# Side-chain changes in a minibinder against a DUF4258 domain-containing protein

The starting design is a 77-residue minibinder with four helices and a short strand, which lies alongside a strand of its target, a DUF4258 domain-containing protein from Bacillaceae. All structures and binding outcomes described here are computed predictions, not measurements.

Target sequence: MKILQEIKKVLMGGNGYFVIGHHVKKRLLDRGYVKGDIIGVIYNGNVVEVQYDQTFKTLKYVIAGSDLDGHPMVIVVARLPQHVFKVVTVMPPLDKNRFDRCI

Starting binder sequence: MTEEELRRFMRRNGVGMLIDEDAHEDPRERGRVSRRTAVELVEEFLRDQRGAARRRAAGLPPPANKRRYEERARRAA

Co-folded model of the target and the binder:
Amino acid sequence: MKILQEIKKVLMGGNGYFVIGHHVKKRLLDRGYVKGDIIGVIYNGNVVEVQYDQTFKTLKYVIAGSDLDGHPMVIVVARLPQHVFKVVTVMPPLDKNRFDRCI
Amino acid sequence: MTEEELRRFMRRNGVGMLIDEDAHEDPRERGRVSRRTAVELVEEFLRDQRGAARRRAAGLPPPANKRRYEERARRAA
Repeated sequence: MKILQEIKKVLMGGNGYFVIGHHVKKRLLDRGYVKGDIIGVIYNGNVVEVQYDQTFKTLKYVIAGSDLDGHPMVIVVARLPQHVFKVVTVMPPLDKNRFDRCI
Repeated sequence: MTEEELRRFMRRNGVGMLIDEDAHEDPRERGRVSRRTAVELVEEFLRDQRGAARRRAAGLPPPANKRRYEERARRAA
């Protein structure tokens, strides 16, 4: 909950950066998603899981919401130093019962 | 989120900072972060939202590659 508020502040002019990298842009195109889907999930979604990536020593936030077509969508966002948030991946939910409840 | 809600949110919150690593057209700036304003973000979001609304109004399903990817993901689970 607090992390989504931090991300929203960055998107809307707060201190920091929100990053969509090249490989995620390719995944968006391949999977039929658009950047607006990501923005929508951040604005209207919920954090459903927090993961620690031992390789990069970063926290990752799994955020579930609805895409612009009304379908369930999950994004994974890594928290990096200095108020940087990077989209790591986008995907539909793998467990429909769990993610349907989160929407 | 409605268009009106998003515009109101933007008026209250100012300029956004989205970095698109692949958006630079100038080769000398490759590898540098590019800044997008809150206005550009809102306009991009609204364009995407209108596209989805037009498909729905025309009775069209979501994009075929999204539907195929969602089906593959369901089968893998």

Binder M17 and I19 form backbone hydrogen bonds with the target strand around F18 and I20. The binder's first helix rests on target M12 and Y43, its third crosses target K35, G36, I39 and L68, and its fourth meets the target loops bearing Y33, D67, D69, H71 and P92.

Each variant is made from, and compared with, the parent sequence, meaning the best design up to that point.

## Variant 1: E to L at position 70

Changing E to L at position 70, in the fourth helix, leaves predicted affinity about the same. Binder E70 hydrogen bonds to target H71 and touches P92, but sits near the like charge of target D67. Leucine keeps only a contact with H71. Relief from repulsion may offset the lost interactions. The change is not kept.

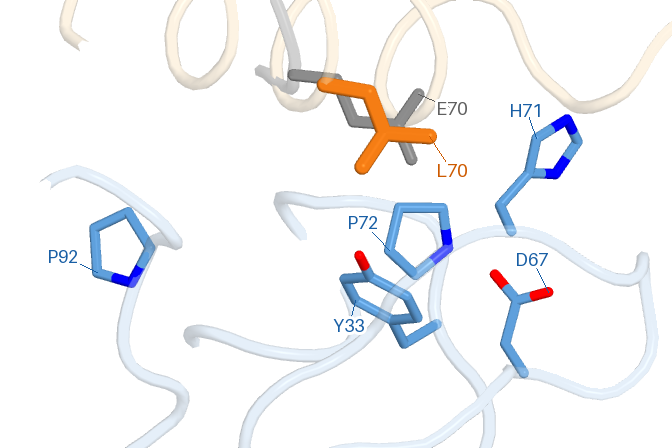
E to L at position 70, with the old side chain in gray, the new one in orange, and target Y33, D67, H71, P72 and P92 in blue. Throughout, dashed lines are the polar contacts of just the one model drawn; only those that persist from model to model count as bonds in the text.

## Variant 2: Q to M at position 49

With Q to M at position 49, in the third helix, predicted affinity is essentially unchanged. Both side chains rest against target L68, so a more hydrophobic partner appears to add little there. Binder E21 gains a salt bridge to target K86 without evident benefit, and the parent sequence stands.

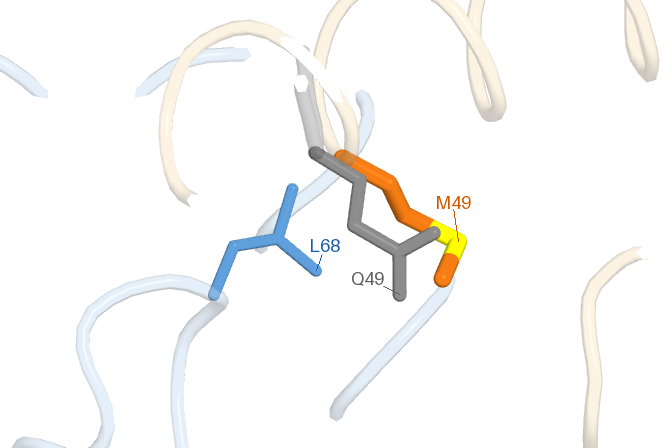
Q to M at position 49, beside target L68.

## Variant 3: F to Y at position 45 and E to D at position 70

Combining F to Y at position 45 with E to D at position 70 decreases predicted affinity. Binder F45, in the third helix, lies on target G36, I39 and L68, a nonpolar surface that may accommodate a hydroxyl poorly. Aspartate at 70 retains the negative charge with less reach toward target H71. The variant cannot be placed reliably on the target, so these explanations are tentative, and neither change is singled out or kept.

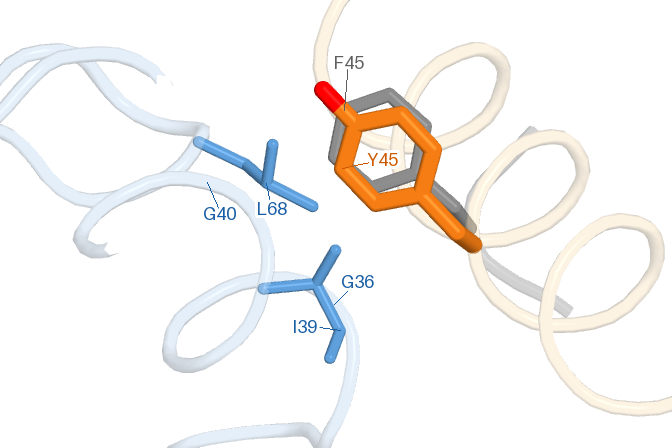
F to Y at position 45, with target G36, I39, G40 and L68.

## Variant 4: F to Y at position 9 and Y to L at position 69

When F to Y at position 9 accompanies Y to L at position 69, predicted affinity decreases. In the parent sequence, F9 of the first helix contacts target M12 and Y43. Binder Y69, in the fourth helix, lies against target R31, Y33 and P92 and hydrogen bonds to R31. Added polarity at 9 or loss of the ring at 69 could be responsible, but the modelled complex is too uncertain to tell. Both changes are dropped.

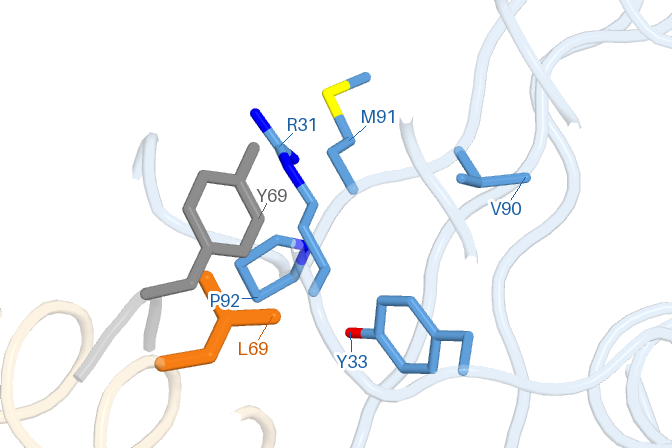
Y to L at position 69, with target R31, Y33 and P92.

## Variant 5: R to L at position 55 and Y to E at position 69

Pairing R to L at position 55 with Y to E at position 69 decreases predicted affinity. Leucine cannot reproduce the salt bridge from binder R55, in the third helix, to target D69, and glutamate lacks the ring that binder Y69 sets against target R31, Y33 and P92. Either loss might matter. No dependable binding arrangement emerges, and the parent sequence is retained.

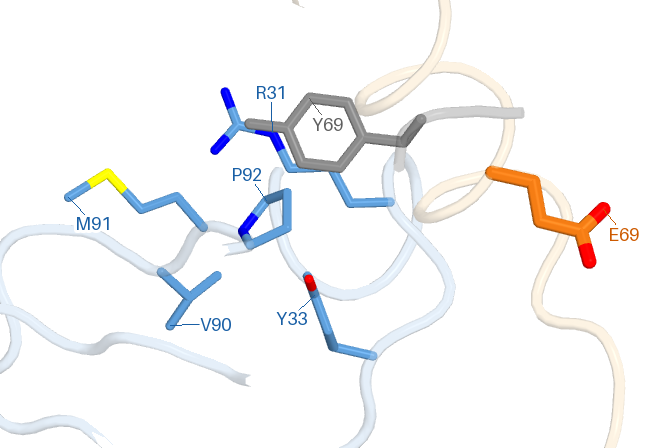
Y to E at position 69, with the variant overlaid on the parent's pose near target R31, Y33 and P92.

## Variant 6: F to L at position 45 and Q to V at position 49

Together, F to L at position 45 and Q to V at position 49 increase predicted affinity. Binder L45 keeps the contact with target I39 and exchanges G36 and L68 for K35, while binder V49 still touches target L68. In the first helix, binder E5 now reaches target Y43, and binder F9 reaches target K8 and L11, although binder V15 loses a backbone hydrogen bond to target G13. Smaller aliphatic side chains may let the third helix settle more comfortably, but their separate contributions are unknown. This variant becomes the parent sequence.

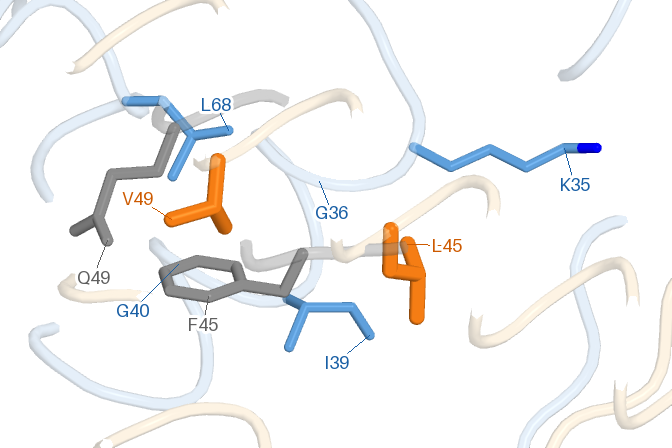
F to L at position 45 and Q to V at position 49, with target K35, G36, I39 and L68.

## Variant 7: E to L at position 70

In the new parent sequence, E to L at position 70 makes little difference to predicted affinity. Leucine touches target H71 and P72, shedding both the hydrogen bond to H71 and the like-charge encounter with target D67. Binder K66 takes up a hydrogen bond to H71 but loses its salt bridge to target D37. These exchanges seem to balance, and the change is set aside.

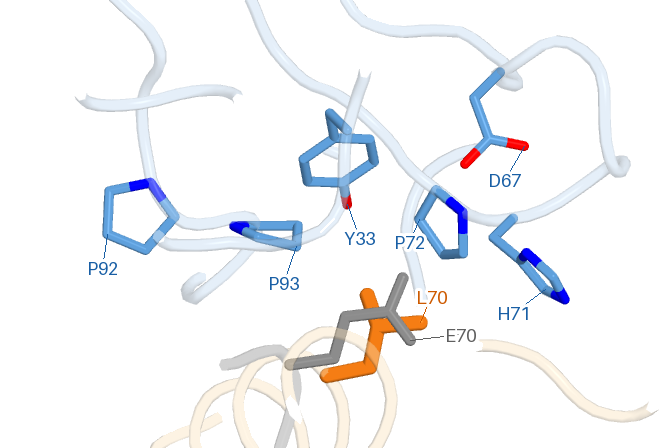
E to L at position 70, with target D67, H71, P72 and P93.

## Variant 8: K to L at position 66

Changing K to L at position 66, in the fourth helix, decreases predicted affinity. The lysine lies along target G32 and Y33 and forms salt bridges with target D37, D67 and D69. Leucine makes no lasting contact with the target. This acidic cluster probably calls for a long, positively charged partner, and binder K66 stays.

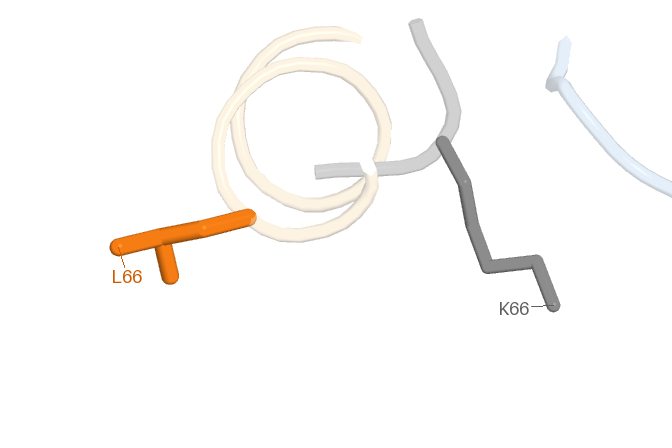
K to L at position 66, with the old binder overlaid on the new pose and no target residue near enough to show.

## Variant 9: M to I at position 10 and L to D at position 41

After M to I at position 10 and L to D at position 41, predicted affinity holds roughly level. Binder M10, in the first helix, touches target L11, whereas isoleucine finds no consistent partner. Binder L41, in the third helix, rests on target K35, which aspartate only grazes. New contacts from binder L18 to target K35 and I39, and from binder H24 to target Y17, may compensate. Neither change is carried forward.

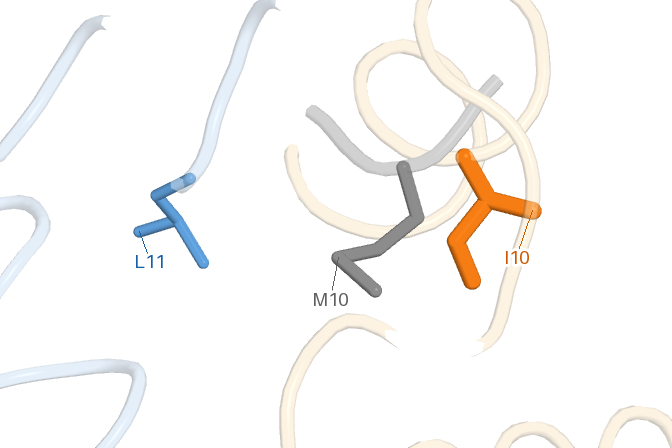
M to I at position 10, with target L11.

## Variant 10: D to E at position 20

The change of D to E at position 20, in the binder strand, has no appreciable effect on predicted affinity. Both acids form salt bridges with target K25 and K35, and glutamate also leans against K35. The flexible lysines can probably adjust to either length. The parent sequence keeps D20.

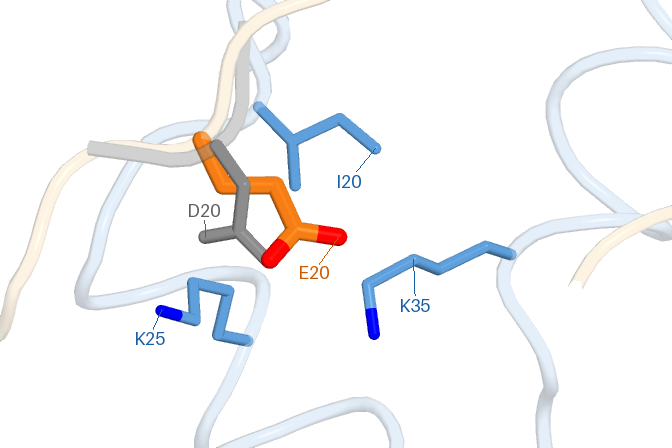
D to E at position 20, with target I20, K25 and K35.

## Variant 11: D to M at position 48

With D to M at position 48, in the third helix, predicted affinity decreases. The aspartate sits against target V34 and G36 and hydrogen bonds to the backbone of K35 and G36. These residues begin a target helix, where exposed amide groups typically welcome a carboxylate. Methionine cannot supply that cap, which may explain why the variant has no well-defined placement. Binder D48 is retained.

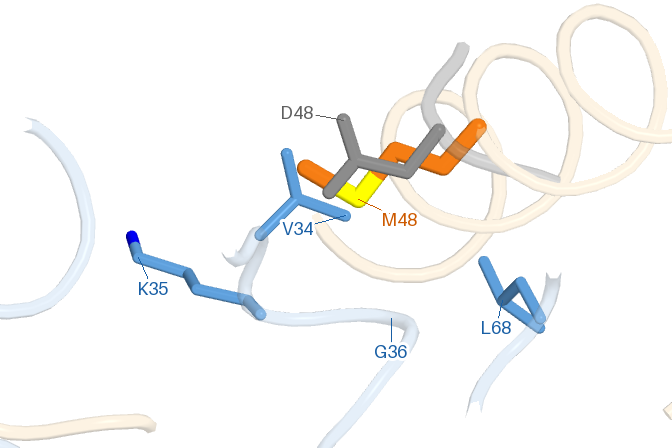
D to M at position 48, with target V34, K35, G36 and L68.

## Variant 12: P to L at position 27

Changing P to L at position 27, in the second helix, increases predicted affinity. Proline has no persistent target contact, while leucine lies against the ring of target Y17. The first helix also changes partners: binder M1 and E5 leave target Y43, binder E3 meets target Y17, and binder R7 hydrogen bonds to the backbone of target G14. The gain plausibly comes from covering the aromatic ring, perhaps helped by removing a proline from a helix. This variant is the new parent sequence.

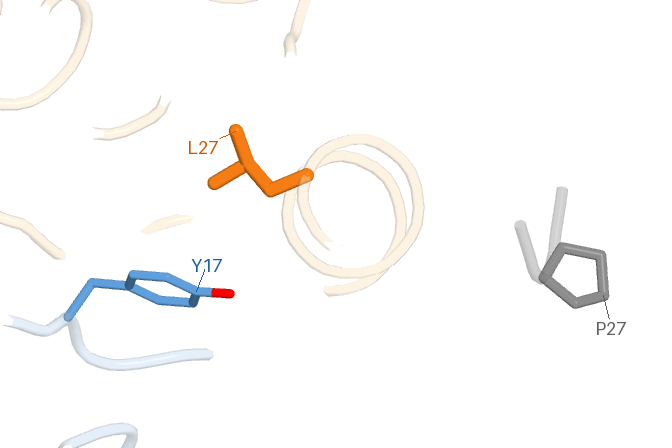
P to L at position 27 beside target Y17, with the old binder overlaid on the new pose.

## Variant 13: E to T at position 70

On changing E to T at position 70, predicted affinity decreases sharply. Threonine loses glutamate's hydrogen bond and contact with target H71 and only brushes target Y33 and P92. Farther away, binder E3 leaves target Y17, and binder R7 leaves target G13 and G14. Since leucine is tolerated at 70, the missing hydrogen bond is unlikely to be the whole cause. A short, beta-branched side chain may fill the site poorly and unsettle the helix. The change is discarded.

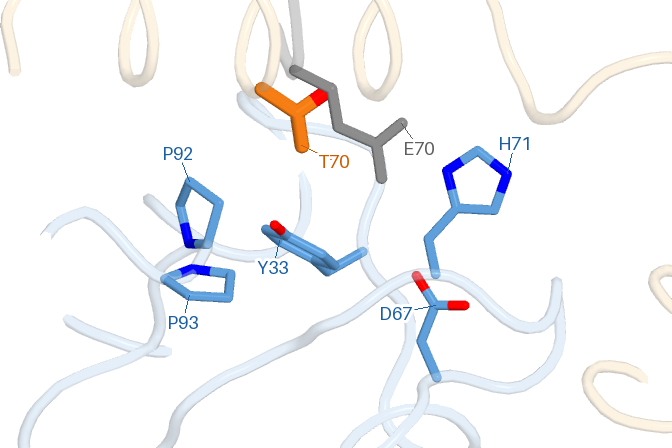
E to T at position 70, with target Y33, D67, H71 and P92.

## Variant 14: Y to I at position 69

The change of Y to I at position 69 decreases predicted affinity. Tyrosine spans target R31, Y33 and P92, whereas isoleucine reaches only P92, and binder A73 loses its own contact with that proline. A compact branched side chain apparently cannot cover the same surface as the ring, so binder Y69 remains.

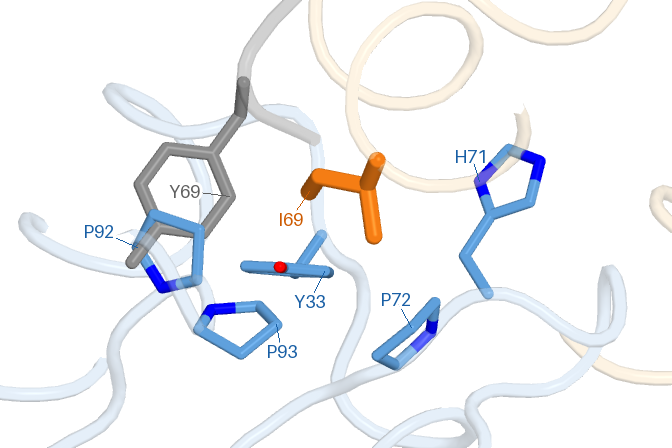
Y to I at position 69 near target Y33, H71 and P92, with the old binder overlaid on the new pose.

## Variant 15: L to F at position 18

With L to F at position 18, in the binder strand, predicted affinity decreases. Leucine nestles among target F18, V19, I20, K35, I38 and I39, and phenylalanine keeps all of these except V19. Meanwhile, the first helix trades contacts at target G13, G14 and Y17 for ones at M12 and Y43. The local contacts explain little, though the larger ring may alter how the binder sits. The parent sequence stands.

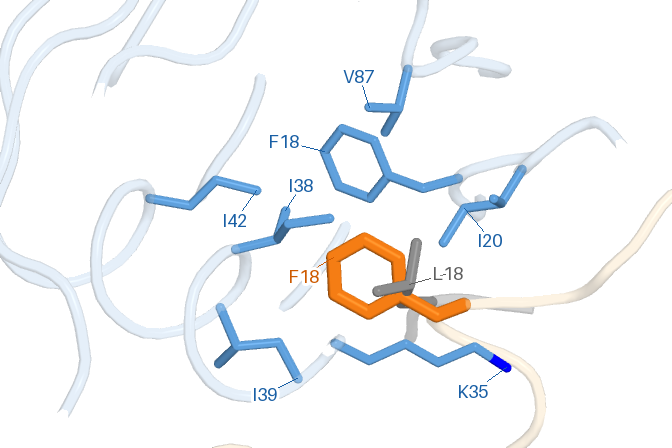
L to F at position 18, with target F18, I20, K35, I38 and I39.

## Variant 16: E to L at position 3 and E to L at position 70

Combining E to L at position 3 with E to L at position 70 increases predicted affinity. In the first helix, binder L3 touches target Y17 as glutamate does, but offers the ring a nonpolar surface. Binder L70 rests on target P72 and P93 and removes the like charge near target D67. Binder K66 gains a hydrogen bond to target H71 while losing its salt bridge to D37, and binder N65 bonds to the backbone of target D30.

Leucine at 70 alone is neutral in earlier backgrounds, which hints at a role for position 3, but that change is never tested alone and the two may cooperate. Both enter the parent sequence.

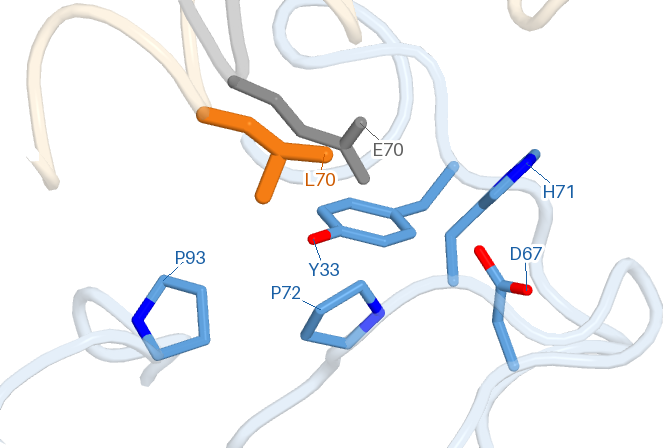
E to L at position 70, with target Y33, D67, H71, P72 and P93.

## Variant 17: Y to Q at position 69

Changing Y to Q at position 69 decreases predicted affinity. Glutamine touches target P92 in place of R31 and Y33, and binder K66 loses its hydrogen bond to target H71. A polar side chain thus gives up the same contacts as nonpolar isoleucine, suggesting that tyrosine's broad, flat shape matters. The change is not kept.

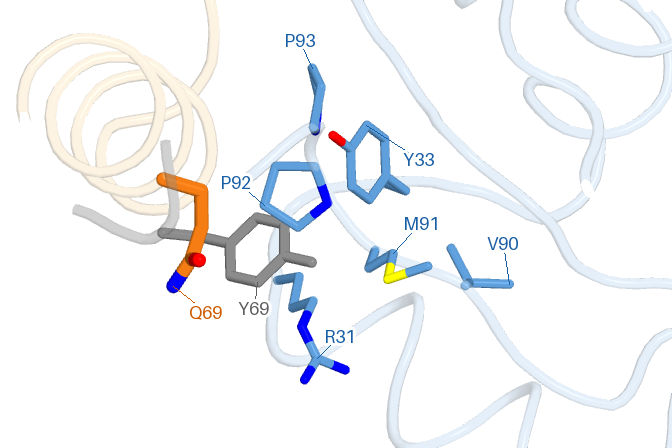
Y to Q at position 69, with target R31, Y33 and P92.

## Variant 18: R to Q at position 7

After R to Q at position 7, in the first helix, predicted affinity is much the same. Glutamine loses arginine's contacts with target G13 and N15 but preserves the hydrogen bonds to the backbone of target G14 and G16. Hydrogen bonding therefore seems more important here than charge. The parent sequence retains R7.

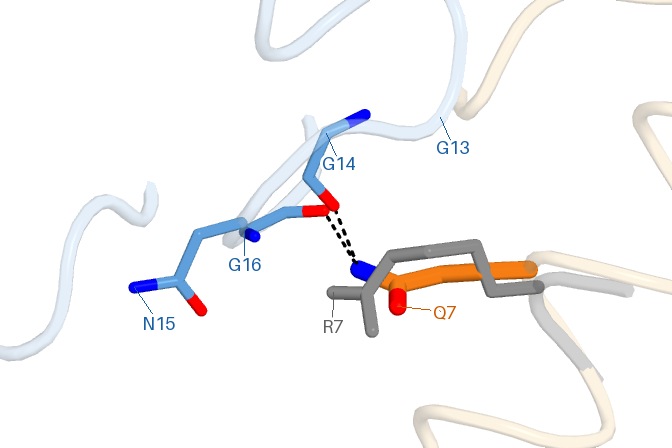
R to Q at position 7, with target G13, G14, N15 and G16.

## Variant 19: L to Y at position 18

The change of L to Y at position 18 produces a large decrease in predicted affinity. Tyrosine still touches target F18, I20 and I39 but loses K35 and I38. Nearby salt bridges also disappear, from binder D20 to target K25 and K35 and from binder E44 to target K25. As with phenylalanine, the ring may be too bulky, and a hydroxyl in this largely nonpolar pocket probably adds to the cost. Binder L18 stays.

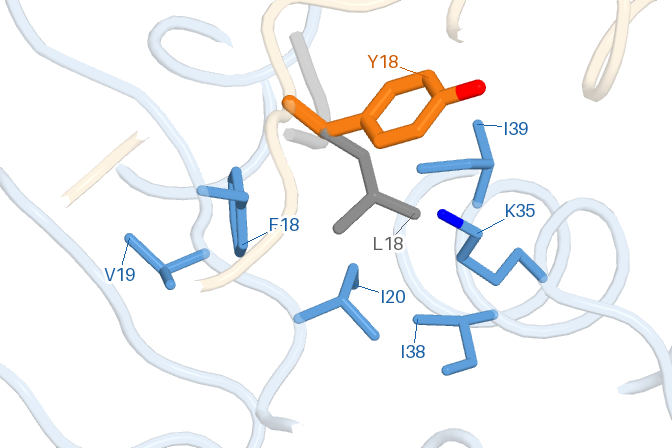
L to Y at position 18, with target F18, I20, K35, I38 and I39.

## The final design

Variant 16 is the best design of the series, with predicted affinity far above that of the start. It carries E to L at position 3, P to L at position 27, F to L at position 45, Q to V at position 49 and E to L at position 70, and its interface is modelled with confidence.

Final binder sequence: MTLEELRRFMRRNGVGMLIDEDAHEDLRERGRVSRRTAVELVEELLRDVRGAARRRAAGLPPPANKRRYLERARRAA

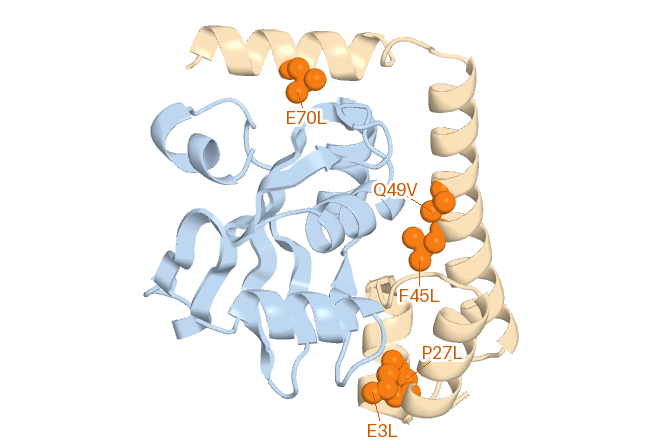
The whole final complex, with the target in pale blue, the binder in pale orange and the side chains that differ from the start as orange spheres.

## What this target wants from a binder

The predictions favor a binder strand paired with target F18 and I20, surrounded by nonpolar side chains of moderate size. Leucine suits binder position 18, in the pocket by target I38 and I39, and position 27, against target Y17. Binder L45 with V49, and L3 with L70, are supported as pairs. At binder position 69, tyrosine against target R31 and Y33 fares better than every replacement tried.

Among polar contacts, the predictions favor lysine at binder position 66, facing target D67 and D69, and aspartate at 48, capping the target helix at K35 and G36. Either acid at binder position 20 serves target K25 and K35, and either arginine or glutamine at 7 can bond to the target's glycine-rich loop.

The changes to avoid, by these predictions, are aromatic rings at binder position 18, nonpolar replacements at 48 or 66, loss of the ring at 69, and threonine at 70.